Q: The target is the microcin J25-processing protein McjB C-terminal domain-containing protein: MSAQVTLDERALLPWWRRAVALCAVFAARLLVRLPPGRLRRVLTRVCRGARPAGAESAARAREAVVAVSLRCAGPYCLQRSVATALLCRLSGQWPDWCTGVRTEPFRAHAWVEAEGVPVGEDAAGLRGFRVLLRVSASGRRAG

The starting binder is a nanobody, numbered sequentially along its chain: QVQLQESGGGLVQPGGSLRLSCAASGTFFTFWVAGWYRQAPGKERELVASIIGEDRTNYAESVEGRFTISRDNVKNTLYLQMNSLKPEDTAMYYCRDFFRESWGQGTQVTVSS

Predicted structure:
């Protein structure tokens, strides 16, 4: 019976979902080597035709990325955010992909937003950040 | 894991110039939001210069006009050009990648009086 093996089904992914998430993580690892302007242009092209991601879909994508990658579970926010967006793209969706900086103290971060809200981020941790780059399904923004 | 290696430090007379380099070792790395810090003996590390994206730079007031931060994405190298050096610039200089919060090992710059 599935009841005894379902204590935390959100943490258990089917093997094929894990494989797809790993592909997104690998593709993101290559893409984050690109210079900022080129990465923005690539992501702008990738998001064409996608509809905006819902908050639940973006959250599940982010959870899958973190579940399959120790790097993305840790401090590698740029790869995590790109992988999350790419995984959403495979389902025809795109969250807002964001990067930003804060000046006191100087910090940088990358994340995704869905329905206007950062996904999987501590709200206090994003206080004071100014967005540098944003890639949205309905258009592009200059960084 | 990406490791950062600074080089280019040394002993220089006041008014001289040095160019510091920070090379990233490891696979799949490019500098995006990065900077140089320095730490003089008995003092805390201070941010000296930062670079954001392709063209946005910021400098501490004490070095503005004298230091220039730049980056070469082909070589995956961050640079700090230091001109008109003063004895007060004597410190250990560190590079940092802000997205990965990595530090280098540091390179010593000494400006003799």
């Amino acid at each position: 019976m599935s009841a005894q093996v379902t204590l935390d089904e959100r943490a258990l992914l089917p093997w094929w979902r894990r494989a797809v998430a790993l592909c997104a993580v690998f593709a993101a690892r290559l893409l984050v080597r690109l210079p900022p302007g080129r990465l923005r242009r690539v992501l702008t092209r990738v998001c064409r035709g996608a509809r905006p991601a819902g908050a639940e879909s973006a959250a599940r994508a982010r959870e899958a990325v973190v579940a399959v990658s120790l790097r993305c579970a840790g401090p590698y926010c740029l790869q995590r955010s790109v992988a999350t967006a790419l995984l959403c793209r495979l389902s025809g969706q795109w969250p807002d992909w964001c990067t930003g900086v804060r000046t006191e103290p100087f910090r940088a971060h990358a994340w995704v937003e869905a329905e206007g809200v950062p996904v999987g981020e501590d709200a206090a941790g994003l206080r004071g950040f100014r967005v540098l780059l944003r890639v949205s399904a309905s258009g592009r923004r200059a960084g | 894991q990406v490791q950062l290696q600074e080089s280019g430090g040394g002993l220089v007379q006041p008014g001289g110039s040095l160019r510091l380099s920070c090379a990233a070792s490891g696979t799949f790395f490019t500098f995006w939001v990065a900077g140089w810090y320095r730490q003089a003996p008995g003092k805390e590390r201070e941010l000296v210069a930062s670079i954001i994206g392709e063209d946005r730079t910021n400098y501490a007031e004490s070095v503005e006009g004298r230091f220039t931060i730049s980056r070469d994405n082909v070589k995956n190298t961050l640079y700090l050009q230091m001109n008109s050096l003063k004895p007060e610039d004597t410190a250990m200089y560190y590079c940092r990648d802000f997205f990965r919060e990595s530090w280098g090992q540091g390179t010593q710059v000494t400006v003799s009086s």

A: Every structure and outcome here comes from computed predictions, not from measured affinities.

Q: Phe28 to Gln in the binder's CDR1: good idea or bad idea for binding?

A: Neither, really. Predicted binding holds steady, so the starting design remains the incumbent, the one to beat. Phe28 lies against the target's helical Arg29, Leu30 and Arg33, whereas Gln only grazes that area. The ring's contacts appear dispensable.

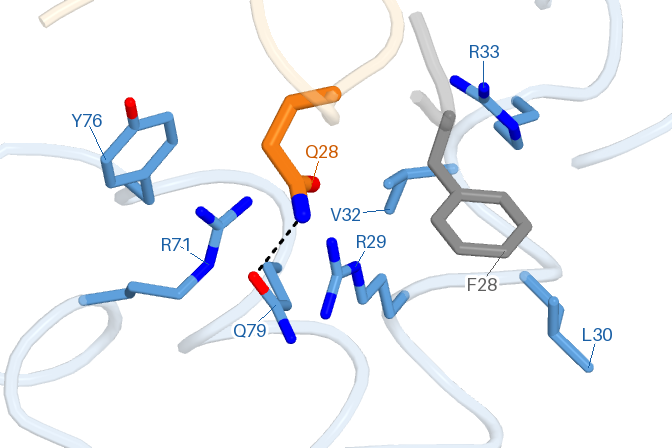
Phe28 to Gln, with the old side chain gray, the new one orange, and target residues including Arg29, Leu30 and Arg33 blue. Each close-up shows one of several predicted models, with close polar atoms joined by dashes; the text goes by what most predictions agree on, which may be fewer bonds.

Q: How does Thr27 to Trp change affinity for the target?

A: It probably leaves it unchanged, by prediction, and the incumbent stays. This CDR1 position trades a hydrogen bond to target Arg29 for packing against Arg33, perhaps an even exchange.

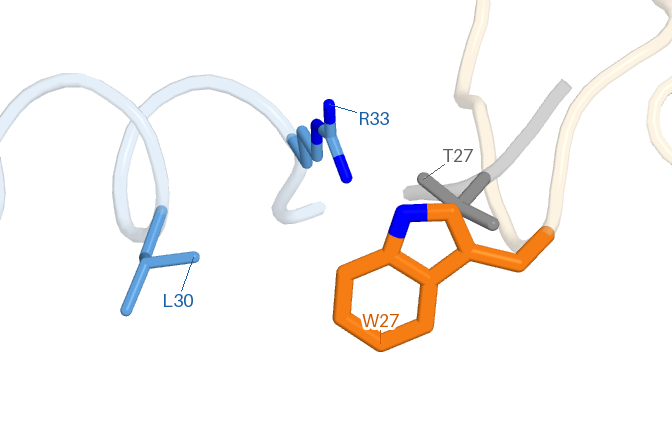
Thr27 to Trp near target Leu30 and Arg33, with the old binder overlaid on the new pose.

Q: Suppose Phe98 to Tyr goes into CDR3. What happens to binding?

A: Predicted binding decreases, so Phe stays. Both rings rest against target Phe106, and binder Arg96 even moves away from the like-charged target Arg107. The contacts don't explain the loss.

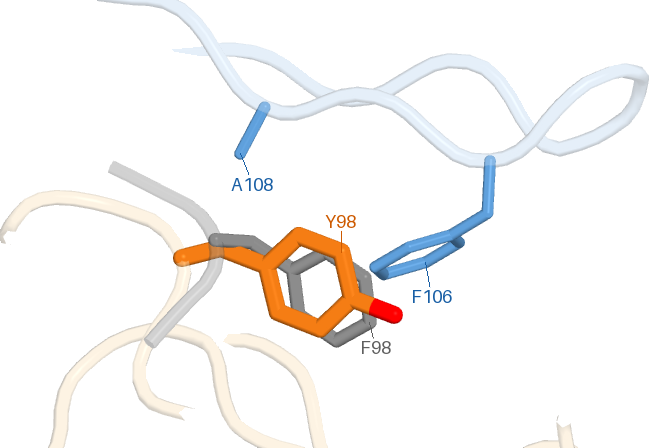
Phe98 to Tyr beside target Phe106 and Ala108.

Q: Is Phe28 to Asp a good idea or a bad one?

A: Neither; modelled binding is about the same, and the edit is dropped. Asp replaces the ring's broader packing with salt bridges to target Arg29 and Arg33. The cost of stripping water from those charges may cancel their attraction.

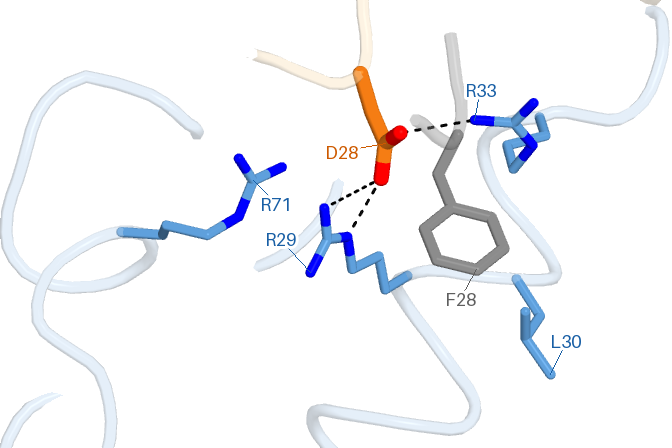
Phe28 to Asp with target Arg29, Leu30, Arg33 and Arg71.

Q: What does Phe98 to Met do to affinity?

A: It raises predicted affinity, and this mutant becomes the incumbent. Met keeps the contact with target Phe106, which binder Ser50 now touches too. A flexible hydrophobic chain may fit beside that loop residue better than the rigid ring of Phe or Tyr.

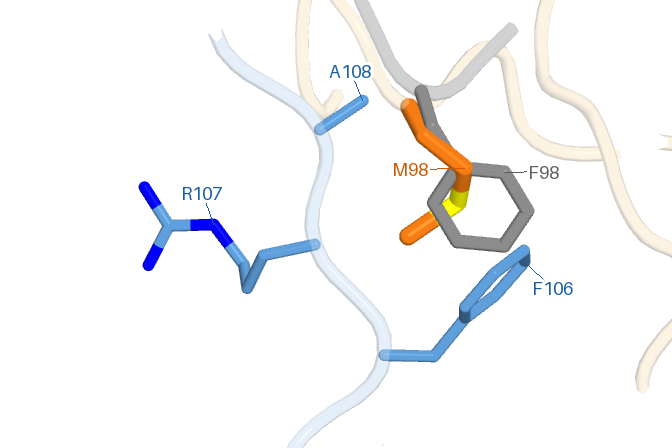
Phe98 to Met beside target Phe106, Arg107 and Ala108.

Q: If Phe29 to Leu is introduced, what happens to binding?

A: Computed binding stays put, as does the incumbent. Neither side chain makes a lasting contact with the target from this CDR1 position, which probably accounts for the indifference.

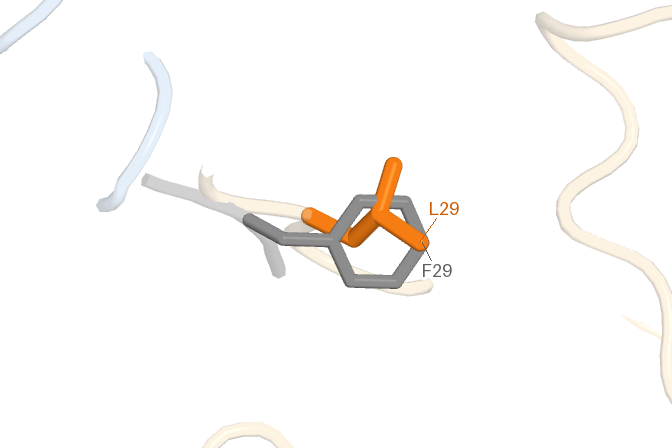
Phe29 to Leu, with no target residue near enough to draw.

Q: Ser50 to Arg in CDR2: good idea or bad idea?

A: Bad idea; predicted binding drops sharply, and Ser stays. The small serine sits against target Phe106, while the mutant has no reliable bound arrangement. A long, charged chain plausibly cannot fit beside that ring, though there are no new contacts to confirm it.

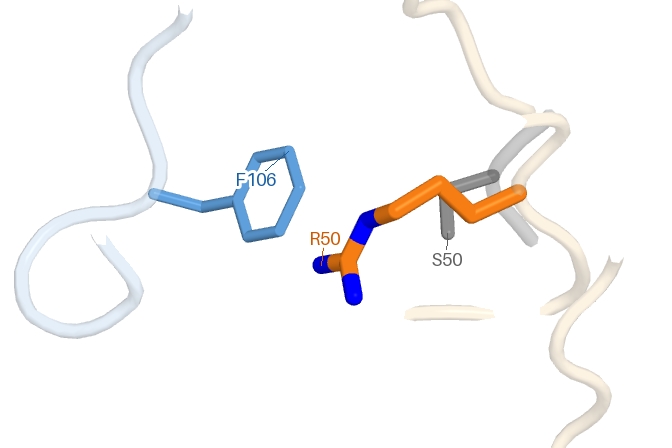
Ser50 to Arg with target Phe106.

Q: How does Gly53 to Phe change affinity?

A: It is expected to raise it, so Phe53 joins Met98 in the incumbent. Glycine in this CDR2 position only brushes target Pro36, whereas Phe lies against Pro36 and the strand residues Leu132 and Leu133. Covering that hydrophobic patch seems to outweigh the contacts lost between binder Trp32 and target Leu133, and between binder Ile52 and target Val101.

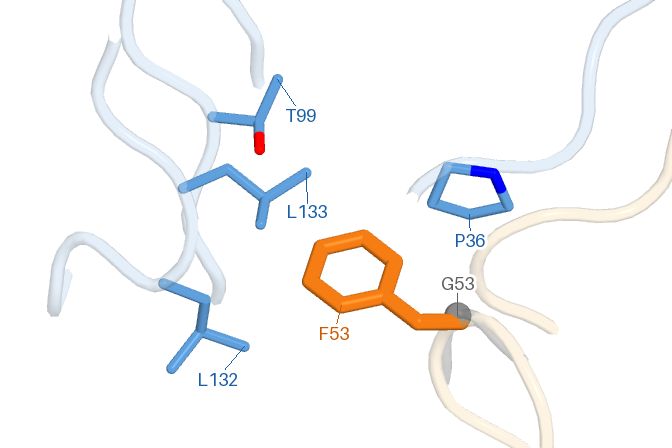
Gly53 to Phe among target Pro36, Thr99, Leu132 and Leu133.

Q: Say Phe28 to Tyr is added. What happens to binding?

A: Predicted binding stays level, and the incumbent keeps Phe. Tyr holds on to target Arg33 but gives up Arg29 and Leu30, again suggesting that those contacts matter little.

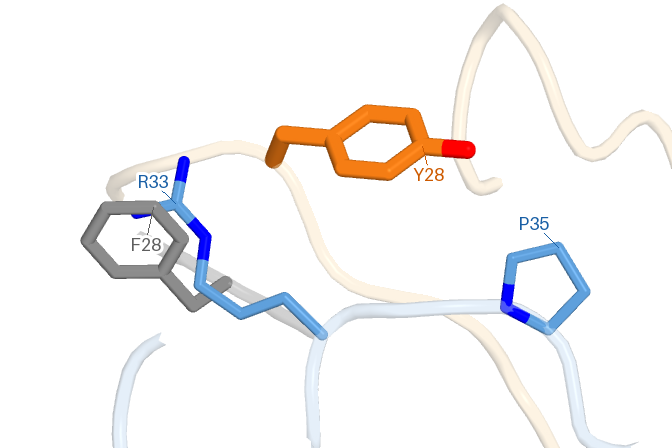
Phe28 to Tyr near target Arg33 and Pro35, with the old binder overlaid on the new pose.

Q: Is Glu54 to Asp good or bad for binding?

A: Bad; modelled binding drops, so Glu stays. This CDR2 glutamate hydrogen-bonds to the backbone of target Gly37, while Asp finds no stable partner. The charge is the same but the chain is one carbon shorter, so reach is the likely problem.

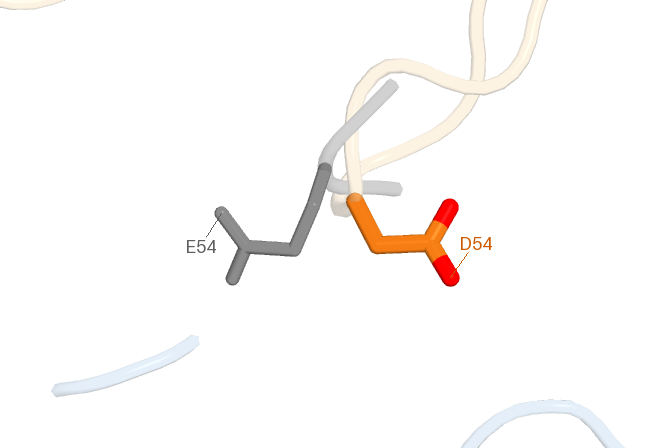
Glu54 to Asp, with the old binder overlaid on the new pose and no target residue near enough to draw.

Q: How does Phe53 to Ile affect affinity?

A: It lowers predicted affinity a great deal, and Phe stays. Ile keeps target Leu133 but loses Pro36 and Leu132. The binder also shifts, and its Glu54 loses the bond to target Gly37. Hydrophobicity alone seems insufficient: a shorter, branched chain may not span the patch as the ring does.

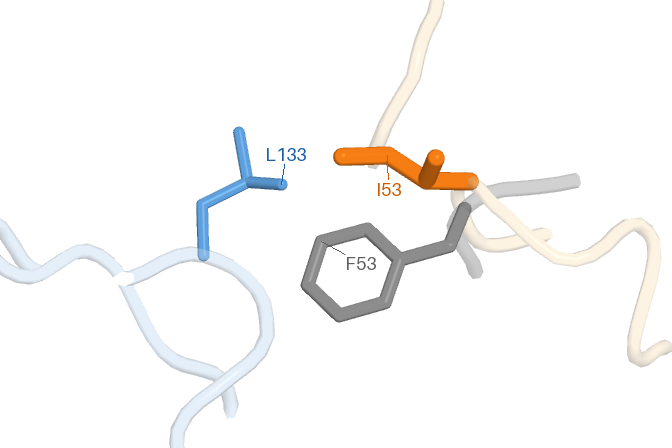
Phe53 to Ile beside target Leu133, with the old binder overlaid on the new pose.

Q: What happens to binding with Phe28 to Asn?

A: Computed binding stays put, so nothing is carried forward. Of the ring's target partners, Asn retains only Arg33. Aromatic, amide and acidic side chains all fare similarly here.

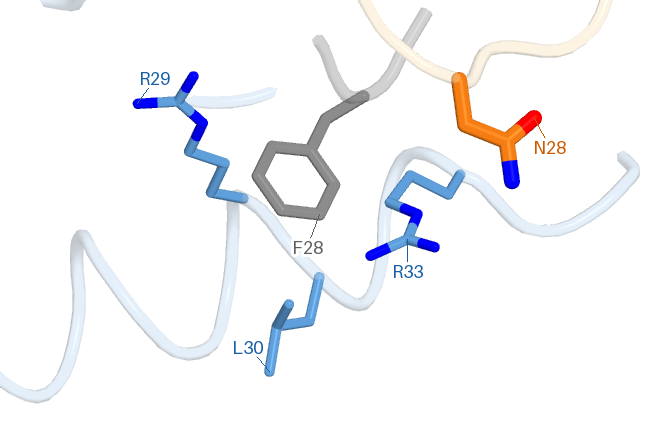
Phe28 to Asn with target Arg29, Leu30 and Arg33.

Q: Phe99 to Asn in CDR3: good idea or bad idea?

A: Bad idea; predicted binding falls steeply, and the incumbent stands. Phe nestles against target Cys77 and Leu78 on a helix and Ala108 and His109 on a strand. With Asn, the binder cannot be placed with confidence, perhaps because a small polar group leaves that largely nonpolar site unfilled.

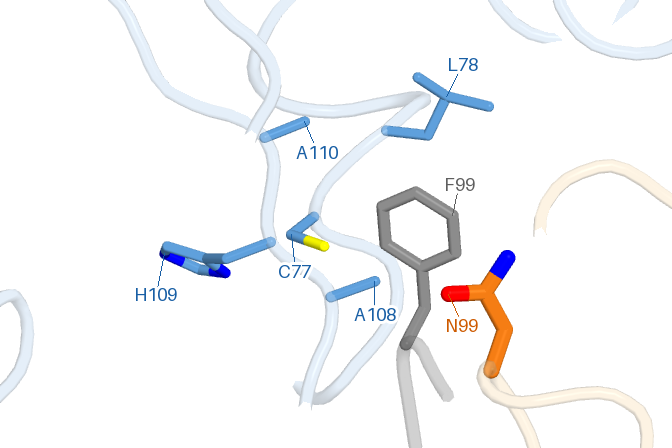
Phe99 to Asn with target Cys77, Leu78, Ala108, His109 and Ala110.

Q: How does Met98 to Phe change affinity at this point?

A: It is predicted to lower it, so Met stays. In the incumbent, Met98 touches target Phe106 and Arg107, and its backbone hydrogen-bonds to that of target Ala108. Phe keeps only the Phe106 contact, and binder Glu54 loses its bond to target Gly37. Met may let the two backbones settle closer together.

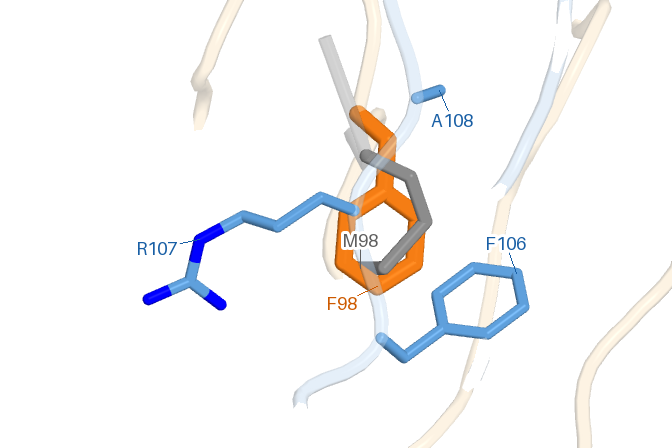
Met98 to Phe beside target Phe106, Arg107 and Ala108.

Q: Suppose Phe99 to Tyr is introduced. What happens to binding?

A: Predicted binding increases, and this mutant becomes the incumbent. Tyr preserves the ring's packing against target Cys77, Leu78, Ala108 and His109 and adds a hydrogen bond to target Thr99. The gain probably comes from a hydroxyl finding a partner without displacing the ring.

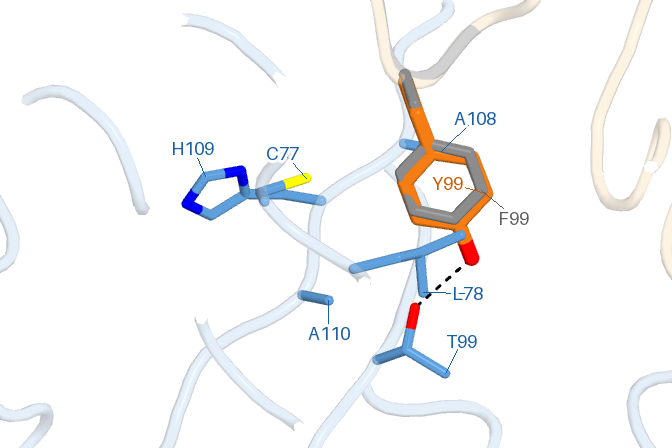
Phe99 to Tyr among target Cys77, Leu78, Thr99, Ala108 and His109.

Q: Is Tyr99 to Lys a good idea or a bad one?

A: A bad one; modelled binding drops heavily, and Tyr stays. No dependable bound structure emerges to replace Tyr's packing and its bond to target Thr99. Together with the Asn result, this suggests that the site needs a broad ring, which a slender charged chain cannot imitate.

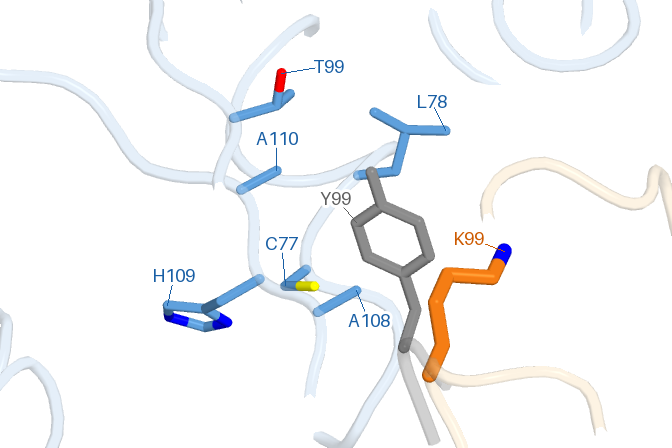
Tyr99 to Lys with target Cys77, Leu78, Thr99, Ala108 and His109.

Q: Which design is best overall?

A: The one carrying Phe98 to Met, Gly53 to Phe and Phe99 to Tyr. It is predicted to bind far better than the start, with a confidently modelled interface. Its sequence is: QVQLQESGGGLVQPGGSLRLSCAASGTFFTFWVAGWYRQAPGKERELVASIIFEDRTNYAESVEGRFTISRDNVKNTLYLQMNSLKPEDTAMYYCRDMYRESWGQGTQVTVSS

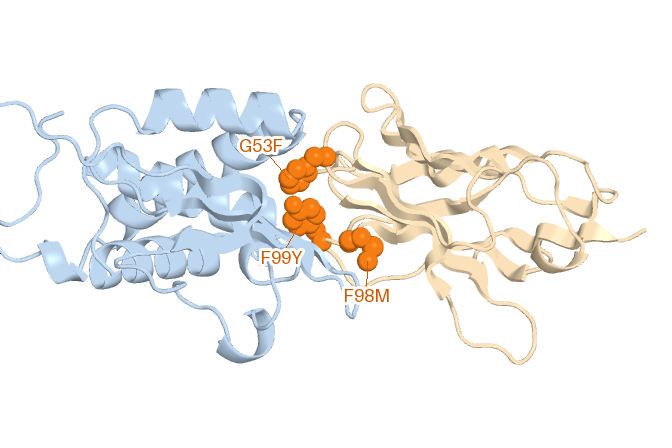
The whole final complex, with the target pale blue, the binder pale orange, and the changed side chains Phe53, Met98 and Tyr99 as orange spheres.

Q: What does this target want from a binder?

A: The predictions favor well-fitted hydrophobic packing from CDR2 and CDR3, supported by hydrogen bonds. Binder position 99 does best with Tyr, whose ring fills the site around target Leu78 and Ala108 while its hydroxyl reaches Thr99. Binder position 53 favors a ring spanning target Pro36, Leu132 and Leu133. Beside target Phe106, the binder does best with flexible Met at 98 and small Ser at 50, and its position 54 appears to need Glu's reach to target Gly37.

Binder Trp32 also lies against target Pro36, Leu39, Leu78 and Trp97, and binder Val33 against target Val101, Phe106 and Ala108, though no edit tests either. The edits at binder positions 27 to 29 bring no predicted gain, even with new salt bridges. The binder changes to avoid, by these predictions, are Arg at 50, Ile at 53, Asp at 54, Phe or Tyr at 98, and Asn or Lys at 99.